Substitutions in an antibody Fv against bacterial ribosomal protein bS18

The starting design is an antibody Fv that sits across helices and the C-terminal loop of its target, the bacterial small ribosomal subunit protein bS18. All structures and changes in binding described here are computed, not measured.

Target sequence: MANYYRKRVSPIKPGDPIDYKDVELLKKYITERGKIMPRRITGLTSKQQRDLTKSIKRARLVALLPYVNKES

Starting design: VH: EVQLVQSGAEVKKPGASVKVSCKASGYTFTDYSMHWVRQAPGQGLEWIGGIDPGEGITYYRRKFQGRVTMTADTSTSTVYMELSSLRSEDTAVYYCARILPEDDGTYQPFAYWGQGTLVTVSS VL: DVQVTQSPSSLSASVGDRVTITCRSSQSLLDIFGRNKLSWYLHKPGKAPQLLIYDASNRASGVPDRFSGSGSGTDFTLTISSLQPEDFATYYCLQSASGTYTFGQGTKVEIK

Modelled complex:
Amino acid sequence: MANYYRKRVSPIKPGDPIDYKDVELLKKYITERGKIMPRRITGLTSKQQRDLTKSIKRARLVALLPYVNKES
Amino acid sequence: EVQLVQSGAEVKKPGASVKVSCKASGYTFTDYSMHWVRQAPGQGLEWIGGIDPGEGITYYRRKFQGRVTMTADTSTSTVYMELSSLRSEDTAVYYCARILPEDDGTYQPFAYWGQGTLVTVSS
Amino acid sequence: DVQVTQSPSSLSASVGDRVTITCRSSQSLLDIFGRNKLSWYLHKPGKAPQLLIYDASNRASGVPDRFSGSGSGTDFTLTISSLQPEDFATYYCLQSASGTYTFGQGTKVEIK
Repeated sequence: MANYYRKRVSPIKPGDPIDYKDVELLKKYITERGKIMPRRITGLTSKQQRDLTKSIKRARLVALLPYVNKES
Repeated sequence: EVQLVQSGAEVKKPGASVKVSCKASGYTFTDYSMHWVRQAPGQGLEWIGGIDPGEGITYYRRKFQGRVTMTADTSTSTVYMELSSLRSEDTAVYYCARILPEDDGTYQPFAYWGQGTLVTVSS
Repeated sequence: DVQVTQSPSSLSASVGDRVTITCRSSQSLLDIFGRNKLSWYLHKPGKAPQLLIYDASNRASGVPDRFSGSGSGTDFTLTISSLQPEDFATYYCLQSASGTYTFGQGTKVEIK
């Protein structure tokens, strides 16, 4: 159930903004390691996925969400 | 090793613009945000804003909105901060700084710093 | 904007003294992940700032054991257990919990 189950993510309606300050929403679309979930997992449109990615990266920039450590 | 090397000191007149560079090495440039922090003479540290160099996403502190522009050049691994409409109170040492994420989901804000660039605004 | 205020603004101390600096935030710095987003920096004239403590109590790599951080929510403390000659500097706290980064006004630690 946990490995491929999309039920944990909330739907985002077309045209609804994806607010970088809405940490509770954005948290649903990052993994436990902090990686942004790929579109096949999120089920979002291509536009929504791009908007989500930008909002998550802006939230990271201003310290609202964690980064993934890529220098291991 | 991570290194951040900034451009040299600048002297400007009020109303001019200045563009300070920060060349990064020792890591994958697009993986981490770069930030700018300044210190005016006799004052404390002040965060200006930051850039995600991979996406070009910026955030500027409200005080600097409309006067600051941050850009990144991935081919040279360099971030730029341009400050326009300079005033005497913009005289400061300007630092670039980078975050350091930890494996446990924490991170060190501004763990790596450039050497600083003195910008002097005088008439 | 979240405000952070340090106390004292300056102090005089001798080598070997225990030094305590406080940082008080206008809002809680506890994030939704359970972390207190308060850091401490050391800054000497002519040098870049140096990170000492992150997430209230975690020592950055290479930072000596005499530096420790504590506190939660709105009240935080940096302690230097035995002041060394190289520790005379200005210390800053930094909040990173609120969608901005805000430094305290600084605490200058001077030789007595």

Numbering is sequential along each chain, and binder residues are labelled heavy or light. Heavy His35, heavy Tyr59, heavy Tyr107 and light Tyr101 gather around the target's hydrophobic Leu61, Val62 and Ala63. The third heavy loop meets target Tyr67 and Asn69, while the first light loop covers target Val23, Lys27, Leu65 and Pro66. Salt bridges join heavy Glu55 to target Lys57 and heavy Arg98 to target Glu71. Each design is made from and compared with the reference, the best design so far.

1. Phenylalanine in place of heavy His35 is combined with methionine in place of heavy Gly50 and tyrosine in place of light Ser96. The histidine rests against target Leu61, the glycine grazes it, and the serine just reaches target Ala63. The modelled interaction gets much weaker, and the starting design remains the reference. No reliable placement on the target emerges, so crowding by the larger heavy side chains near Leu61 is only a possible explanation.

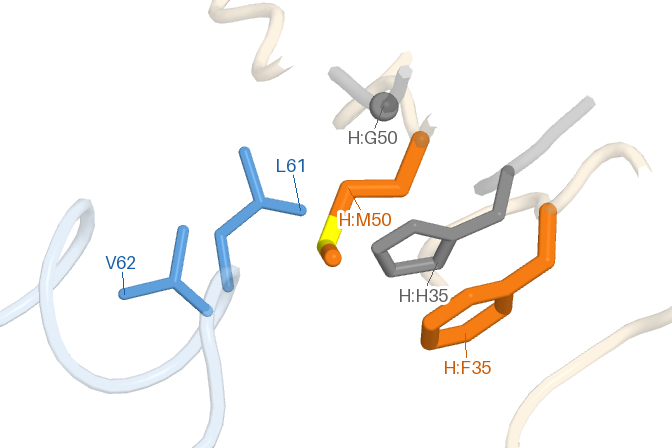
Methionine in place of heavy Gly50 and phenylalanine in place of heavy His35 near target Leu61 and Val62, with old side chains gray, new ones orange and target residues blue. These views use one predicted model apiece and draw its polar contacts as dashes; the text goes by what most predictions agree on, which may be fewer bonds.

2. Tyrosine in place of light Ser96, which skims target Ala63 from the third light loop, is the only substitution. The modelled interaction strengthens, and this design becomes the reference. The tyrosine lies against Ala63, and light Ile32 gains contact with target Lys27. The ring probably fills space that serine leaves open, and its success alone points to the heavy substitutions as the trouble in design 1.

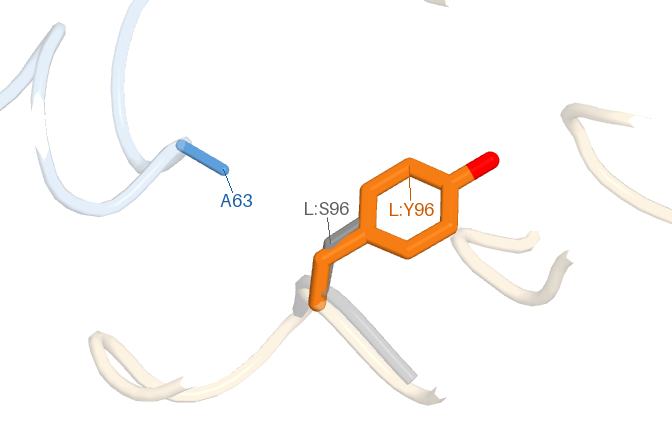
Tyrosine in place of light Ser96, beside target Ala63.

3. This design has leucine in place of heavy Pro101, proline in place of heavy Asp103 and tryptophan in place of light Tyr101. The old proline contacts target Tyr67, and the aspartate hydrogen-bonds to target Asn69. The old tyrosine covers target Val62 and Ala63 and bonds to the backbone of target Leu61. A stronger modelled interaction results, and all three substitutions are carried forward. Leucine keeps the Tyr67 contact, and the new proline's backbone bonds to that of target Lys70. Tryptophan covers the same patch but bonds to the Val62 backbone, while heavy Trp47 reaches Val62 and heavy Tyr107 takes over the Leu61 bond. A better hydrophobic fit may outweigh the contacts lost by heavy Ser33, His35 and Ile99, but no single substitution can be credited.

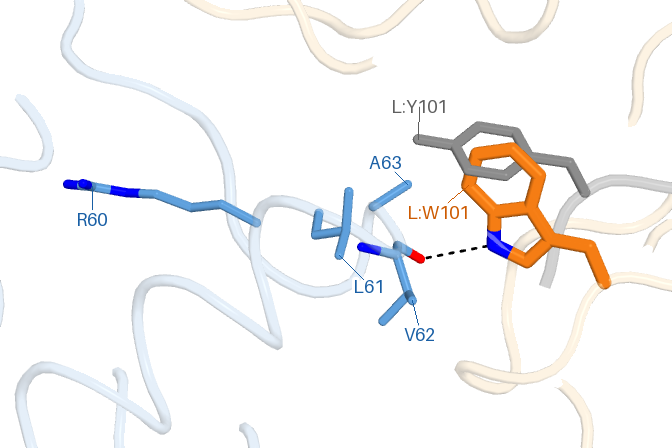
Tryptophan in place of light Tyr101, with target Arg60, Leu61, Val62 and Ala63.

4. Valine in place of heavy Leu101 accompanies alanine in place of heavy Gly105 and tyrosine in place of light Ser98. The leucine leans on target Tyr67, the glycine brushes target Pro66 and Tyr67, and the serine skims target Lys21 and Leu64. The modelled interaction is about the same, so the reference stands. Valine holds Tyr67 and alanine meets target Asn69, but tyrosine makes no firmer contact than serine. Gains seem to be offset by losses, including the hydrogen bond from heavy Tyr59 to target Tyr20.

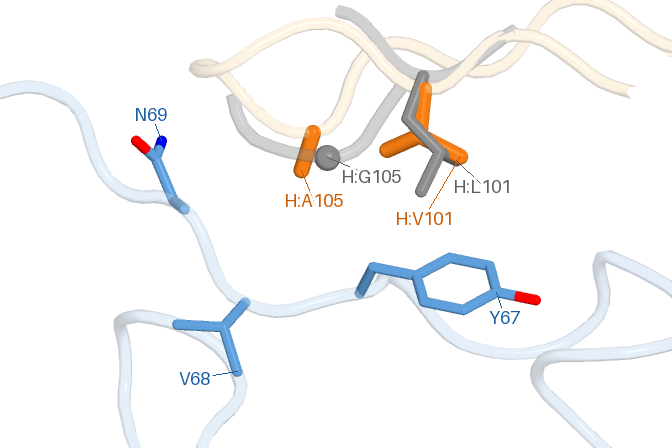
Alanine in place of heavy Gly105 and valine in place of heavy Leu101, with target Tyr67, Val68 and Asn69.

5. Glutamate stands in place of heavy Asp31, a first-loop residue with no persistent target contact in the reference. This leaves the modelled interaction essentially unchanged and is not kept. Glutamate finds no lasting partner either, so its extra length probably just extends into solvent.

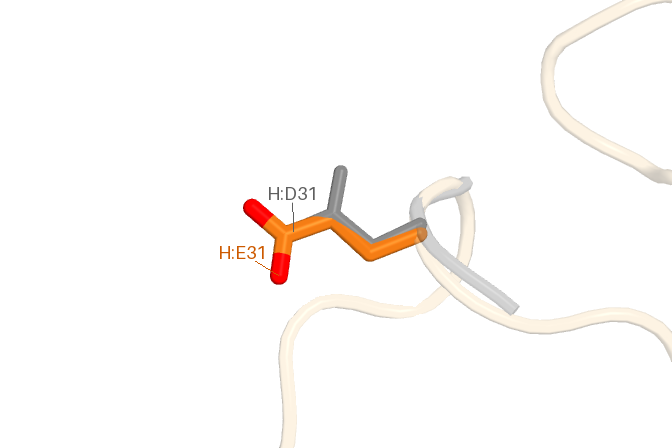
Glutamate in place of heavy Asp31, with no target residue near enough to draw.

6. Leucine goes in place of heavy Ile99, which lightly touches target Tyr67. The modelled interaction weakens sharply, and isoleucine stays. Leucine has no stable target contact, and heavy Tyr107 moves its hydrogen bonding from the backbone of target Leu61 to those of Arg60 and Leu65. So faint a lost contact hardly explains the drop; isoleucine's branch near the backbone may help shape the third heavy loop.

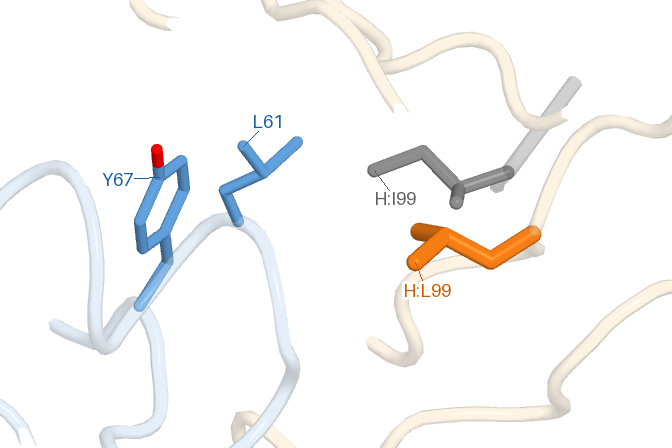
Leucine in place of heavy Ile99, with target Leu61 and Tyr67.

7. Aspartate returns in place of heavy Pro103, whose backbone bonds to that of target Lys70. There is no appreciable change in the modelled interaction, and the reference is retained. The backbone bond survives, and aspartate lies against target Glu71, where repulsion between like charges may cancel the added contact. This reversal suggests that the gain in design 3 comes mainly from one or both of the other substitutions.

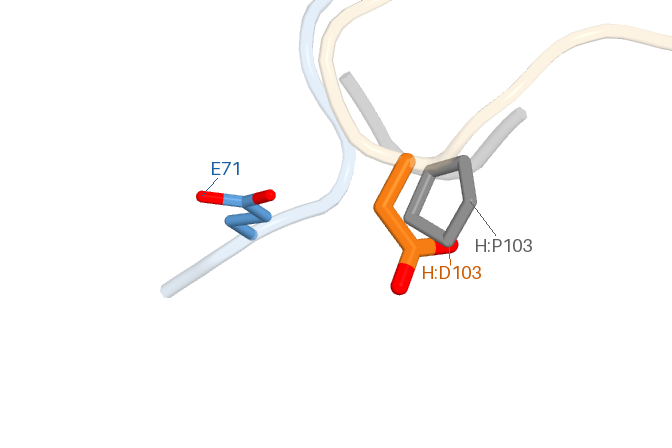
Aspartate in place of heavy Pro103, beside target Glu71.

8. The heavy chain takes methionine in place of Tyr59, leucine in place of Pro103 and tryptophan in place of Gly105. The tyrosine hydrogen-bonds to target Tyr20 and contacts target Tyr20, Arg58 and Val62. The proline has its backbone bond to target Lys70, and the glycine grazes target Pro66 and Tyr67. The modelled interaction holds level, and none of the three is kept. Methionine preserves the packing and adds target Leu61, and tryptophan settles on Pro66, while leucine only brushes target Asn69. New packing and a backbone bond from light Gly99 to Tyr20 plausibly compensate for the lost hydrogen bonds.

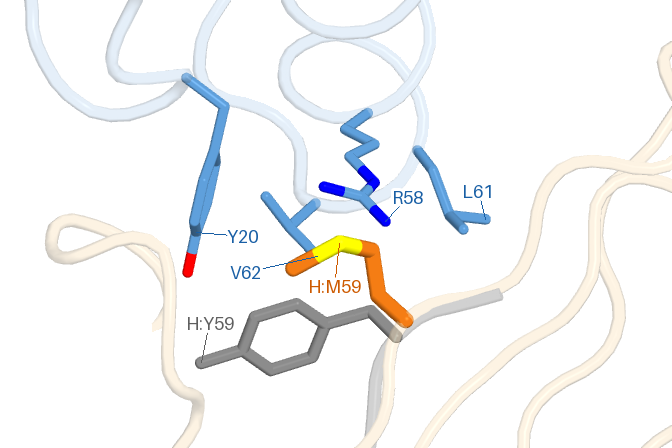
Methionine in place of heavy Tyr59, with target Tyr20, Arg58, Leu61 and Val62.

9. Phenylalanine is put in place of heavy Thr58, which hydrogen-bonds through its backbone to target Arg58. The modelled interaction stays much as it is, and the reference keeps threonine. The same bond persists and the ring adds no contact, suggesting that this position contributes mainly through its backbone.

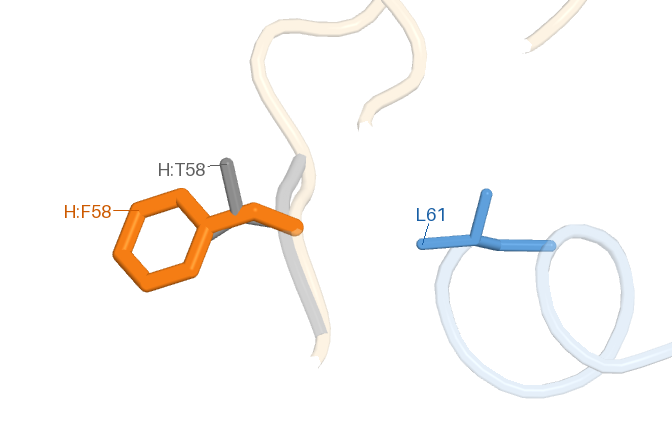
Phenylalanine in place of heavy Thr58, with target Leu61.

10. Phenylalanine in place of heavy Leu101 joins aspartate in place of heavy Pro103 and serine in place of light Tyr96. In the reference, the leucine contacts target Tyr67, the proline bonds to the target Lys70 backbone, and the tyrosine now only skims target Val62 and Ala63. The modelled interaction gets weaker, and the design is set aside. Phenylalanine still meets Tyr67, but the Lys70 bond disappears, as does one from light Lys37 to the Ala63 backbone. Designs 2 and 7 make serine a likelier cause than aspartate, although phenylalanine may contribute.

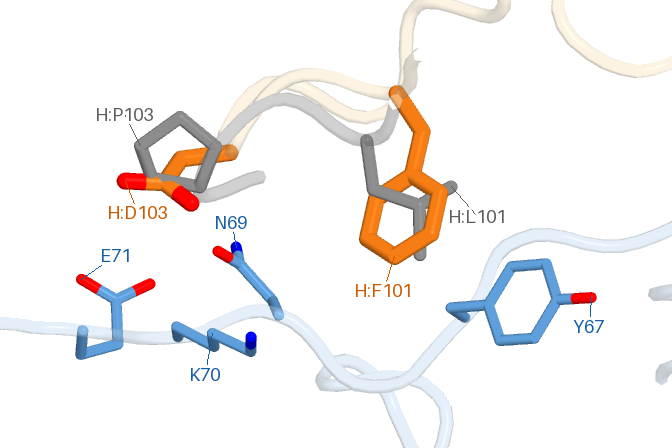
Aspartate in place of heavy Pro103 and phenylalanine in place of heavy Leu101, with target Tyr67, Asn69, Lys70 and Glu71.

11. Threonine in place of heavy Pro103 again alters the residue paired with the backbone of target Lys70. Little changes in the modelled interaction, and proline remains. Threonine keeps that pairing and adds a hydrogen bond to target Glu71, which may be worth little more than the bonds to water it replaces.

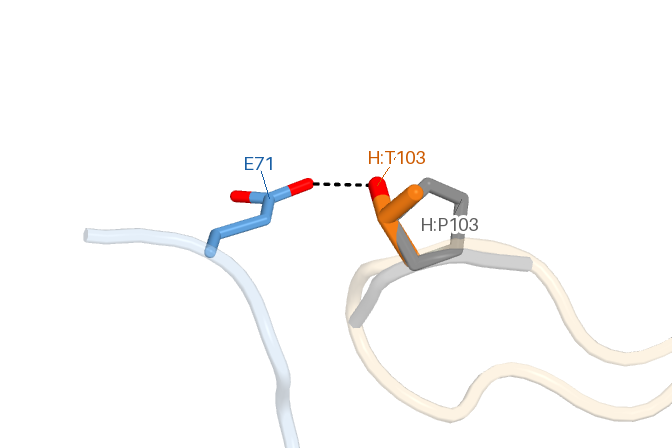
Threonine in place of heavy Pro103, beside target Glu71.

12. Serine goes in place of heavy Tyr107, which lies against target Ala63 and Tyr67 and bonds to the backbone of target Leu61. The modelled interaction gets stronger, making this design the reference. Serine retains only the Tyr67 contact, but heavy Gly105 now forms a backbone-to-backbone hydrogen bond with Tyr67, and heavy Asp104 no longer sits near the like charge of target Glu71. Removing the ring probably lets the loop settle more favorably along the target.

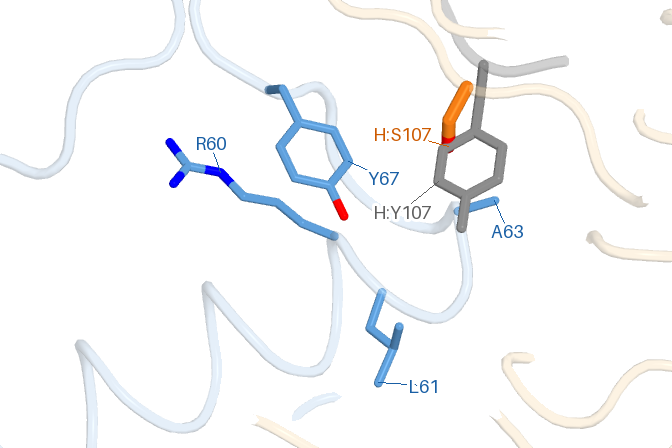
Serine in place of heavy Tyr107, with target Arg60, Leu61, Ala63 and Tyr67.

13. Glutamine stands in place of heavy Leu101, which rests on target Tyr67. The result is a weaker modelled interaction, so leucine is retained. Glutamine still touches Tyr67, but its polar amide is probably a poorer partner for the aromatic ring than a hydrocarbon side chain.

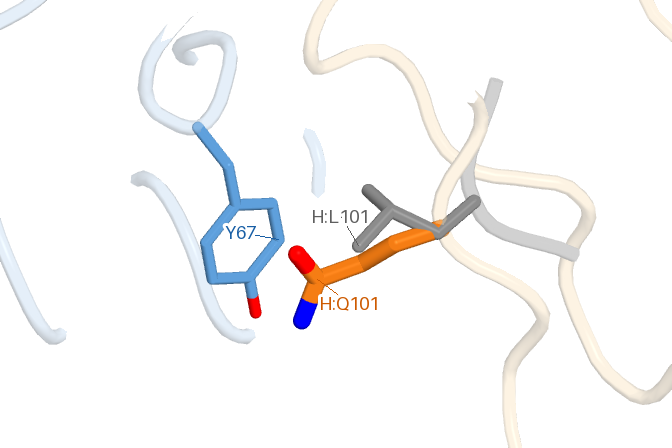
Glutamine in place of heavy Leu101, beside target Tyr67.

14. This design carries tyrosine in place of light Gly99, which makes glancing contact with target Tyr20, Lys21, Val62 and Leu64. The modelled interaction weakens, and the reference stands. The new ring presses against Tyr20 and Lys21, while heavy Tyr59 loses its hydrogen bond to Tyr20. The added bulk appears to disturb an existing contact worth more than the new ones.

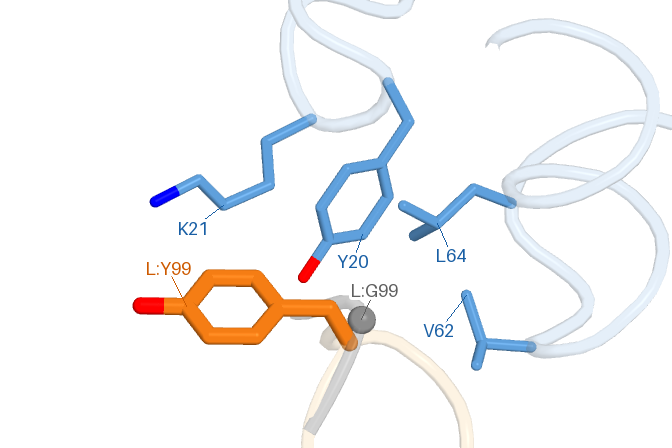
Tyrosine in place of light Gly99, with target Tyr20, Lys21, Val62 and Leu64.

15. Methionine is put in place of heavy Gly105, now bonded to the backbone of target Tyr67. This weakens the modelled interaction and is not carried forward. Methionine contacts target Leu64, Leu65 and Pro66, and polar contacts form elsewhere, but the backbone bonds to target Tyr67 and Lys70 vanish and light Phe33 loses Leu65 and Pro66. Larger residues are tolerated here in designs 4 and 8, alongside other substitutions, so glycine may matter chiefly once the loop pairs with Tyr67.

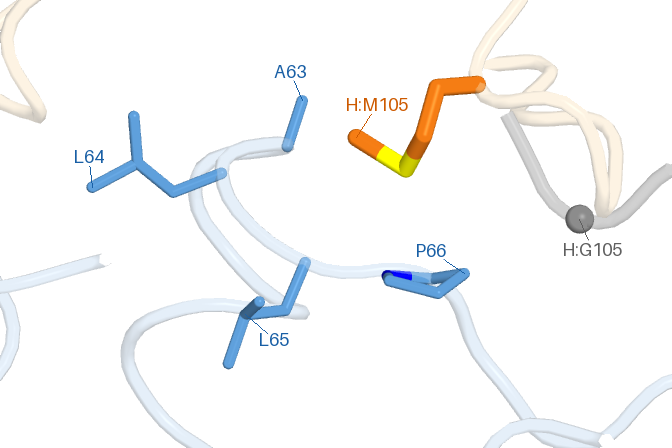
Methionine in place of heavy Gly105, with the old binder laid onto the new pose beside target Ala63, Leu64, Leu65 and Pro66.

16. Glycine in place of heavy Leu101 comes with proline in place of heavy Gly105 and valine in place of light Ala97. The old leucine and glycine engage target Tyr67 by side chain and backbone respectively, and the alanine just reaches target Leu64. The modelled interaction is far weaker, leaving the reference unchanged. No dependable bound arrangement is found, so the cause is uncertain. On general grounds, glycine removes the side chain facing Tyr67, and proline restricts the loop and cannot donate a backbone hydrogen bond.

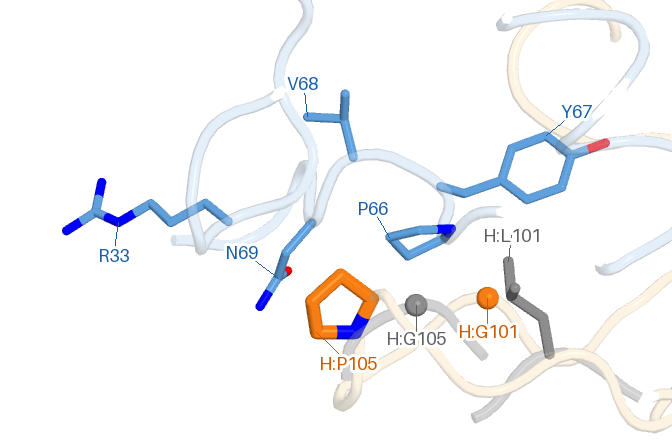
Proline in place of heavy Gly105 and glycine in place of heavy Leu101, with target Arg33 and Pro66 through Asn69.

17. Proline goes in place of light Tyr96, which lightly touches target Val62 and Ala63. A large weakening of the modelled interaction follows, and tyrosine stays. Although proline packs against Ala63, the third heavy loop loses its backbone bonds to target Tyr67 and Lys70, and light Phe33 leaves target Leu65. This position probably matters more for supporting the neighboring loops than for touching Ala63.

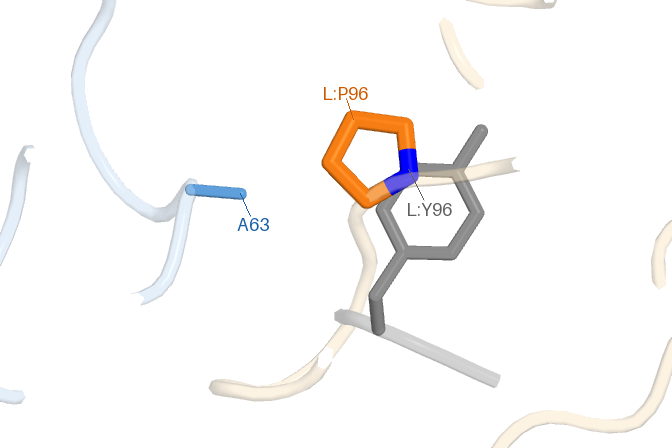
Proline in place of light Tyr96, beside target Ala63.

Design 12 is the best overall, with a confidently predicted interface and a much stronger modelled interaction than the starting design. Its new residues are heavy Leu101, Pro103 and Ser107, and light Tyr96 and Trp101.

Final design: VH: EVQLVQSGAEVKKPGASVKVSCKASGYTFTDYSMHWVRQAPGQGLEWIGGIDPGEGITYYRRKFQGRVTMTADTSTSTVYMELSSLRSEDTAVYYCARILLEPDGTSQPFAYWGQGTLVTVSS VL: DVQVTQSPSSLSASVGDRVTITCRSSQSLLDIFGRNKLSWYLHKPGKAPQLLIYDASNRASGVPDRFSGSGSGTDFTLTISSLQPEDFATYYCLQYASGTWTFGQGTKVEIK

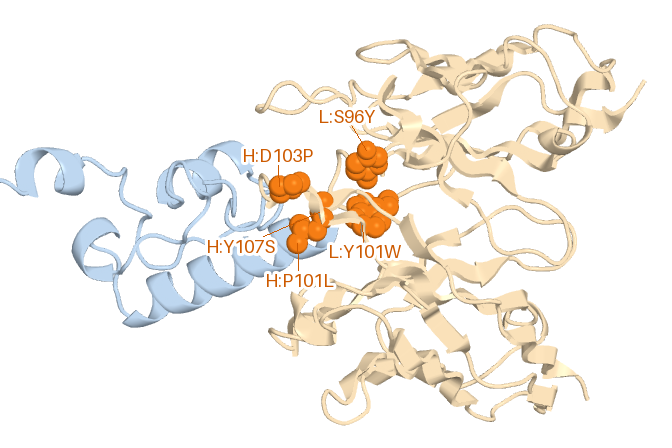
The whole final complex, with the target pale blue, the binder pale orange and the side chains that differ from the start as orange spheres.

The predictions favor a binder that covers the target's hydrophobic stretch from Leu61 to Tyr67 and hydrogen-bonds to its backbone. In the best design, the rings of heavy His35, Trp47 and Tyr59 and light Trp101 surround target Leu61 to Ala63. Hydrophobic light Ile32 and Phe33 cover the patch around target Val23, Lys27 and Pro66, while heavy Glu55 and Ile57 meet target Lys57. In the third heavy loop, the favored pattern is isoleucine at 99, an aliphatic residue such as leucine at 101, and a small serine at 107 together with glycine at 105. Tyrosine is favored at light 96. Heavy 31, 58 and 103 accept other side chains with little predicted effect.

The predictions disfavor leucine at heavy 99, polar glutamine at heavy 101, proline at light 96, and enlarging heavy 35 and 50 together. They also disfavor bulk at light 99, or at heavy 105 once its backbone pairs with the target, where new side-chain contacts come at the cost of existing hydrogen bonds.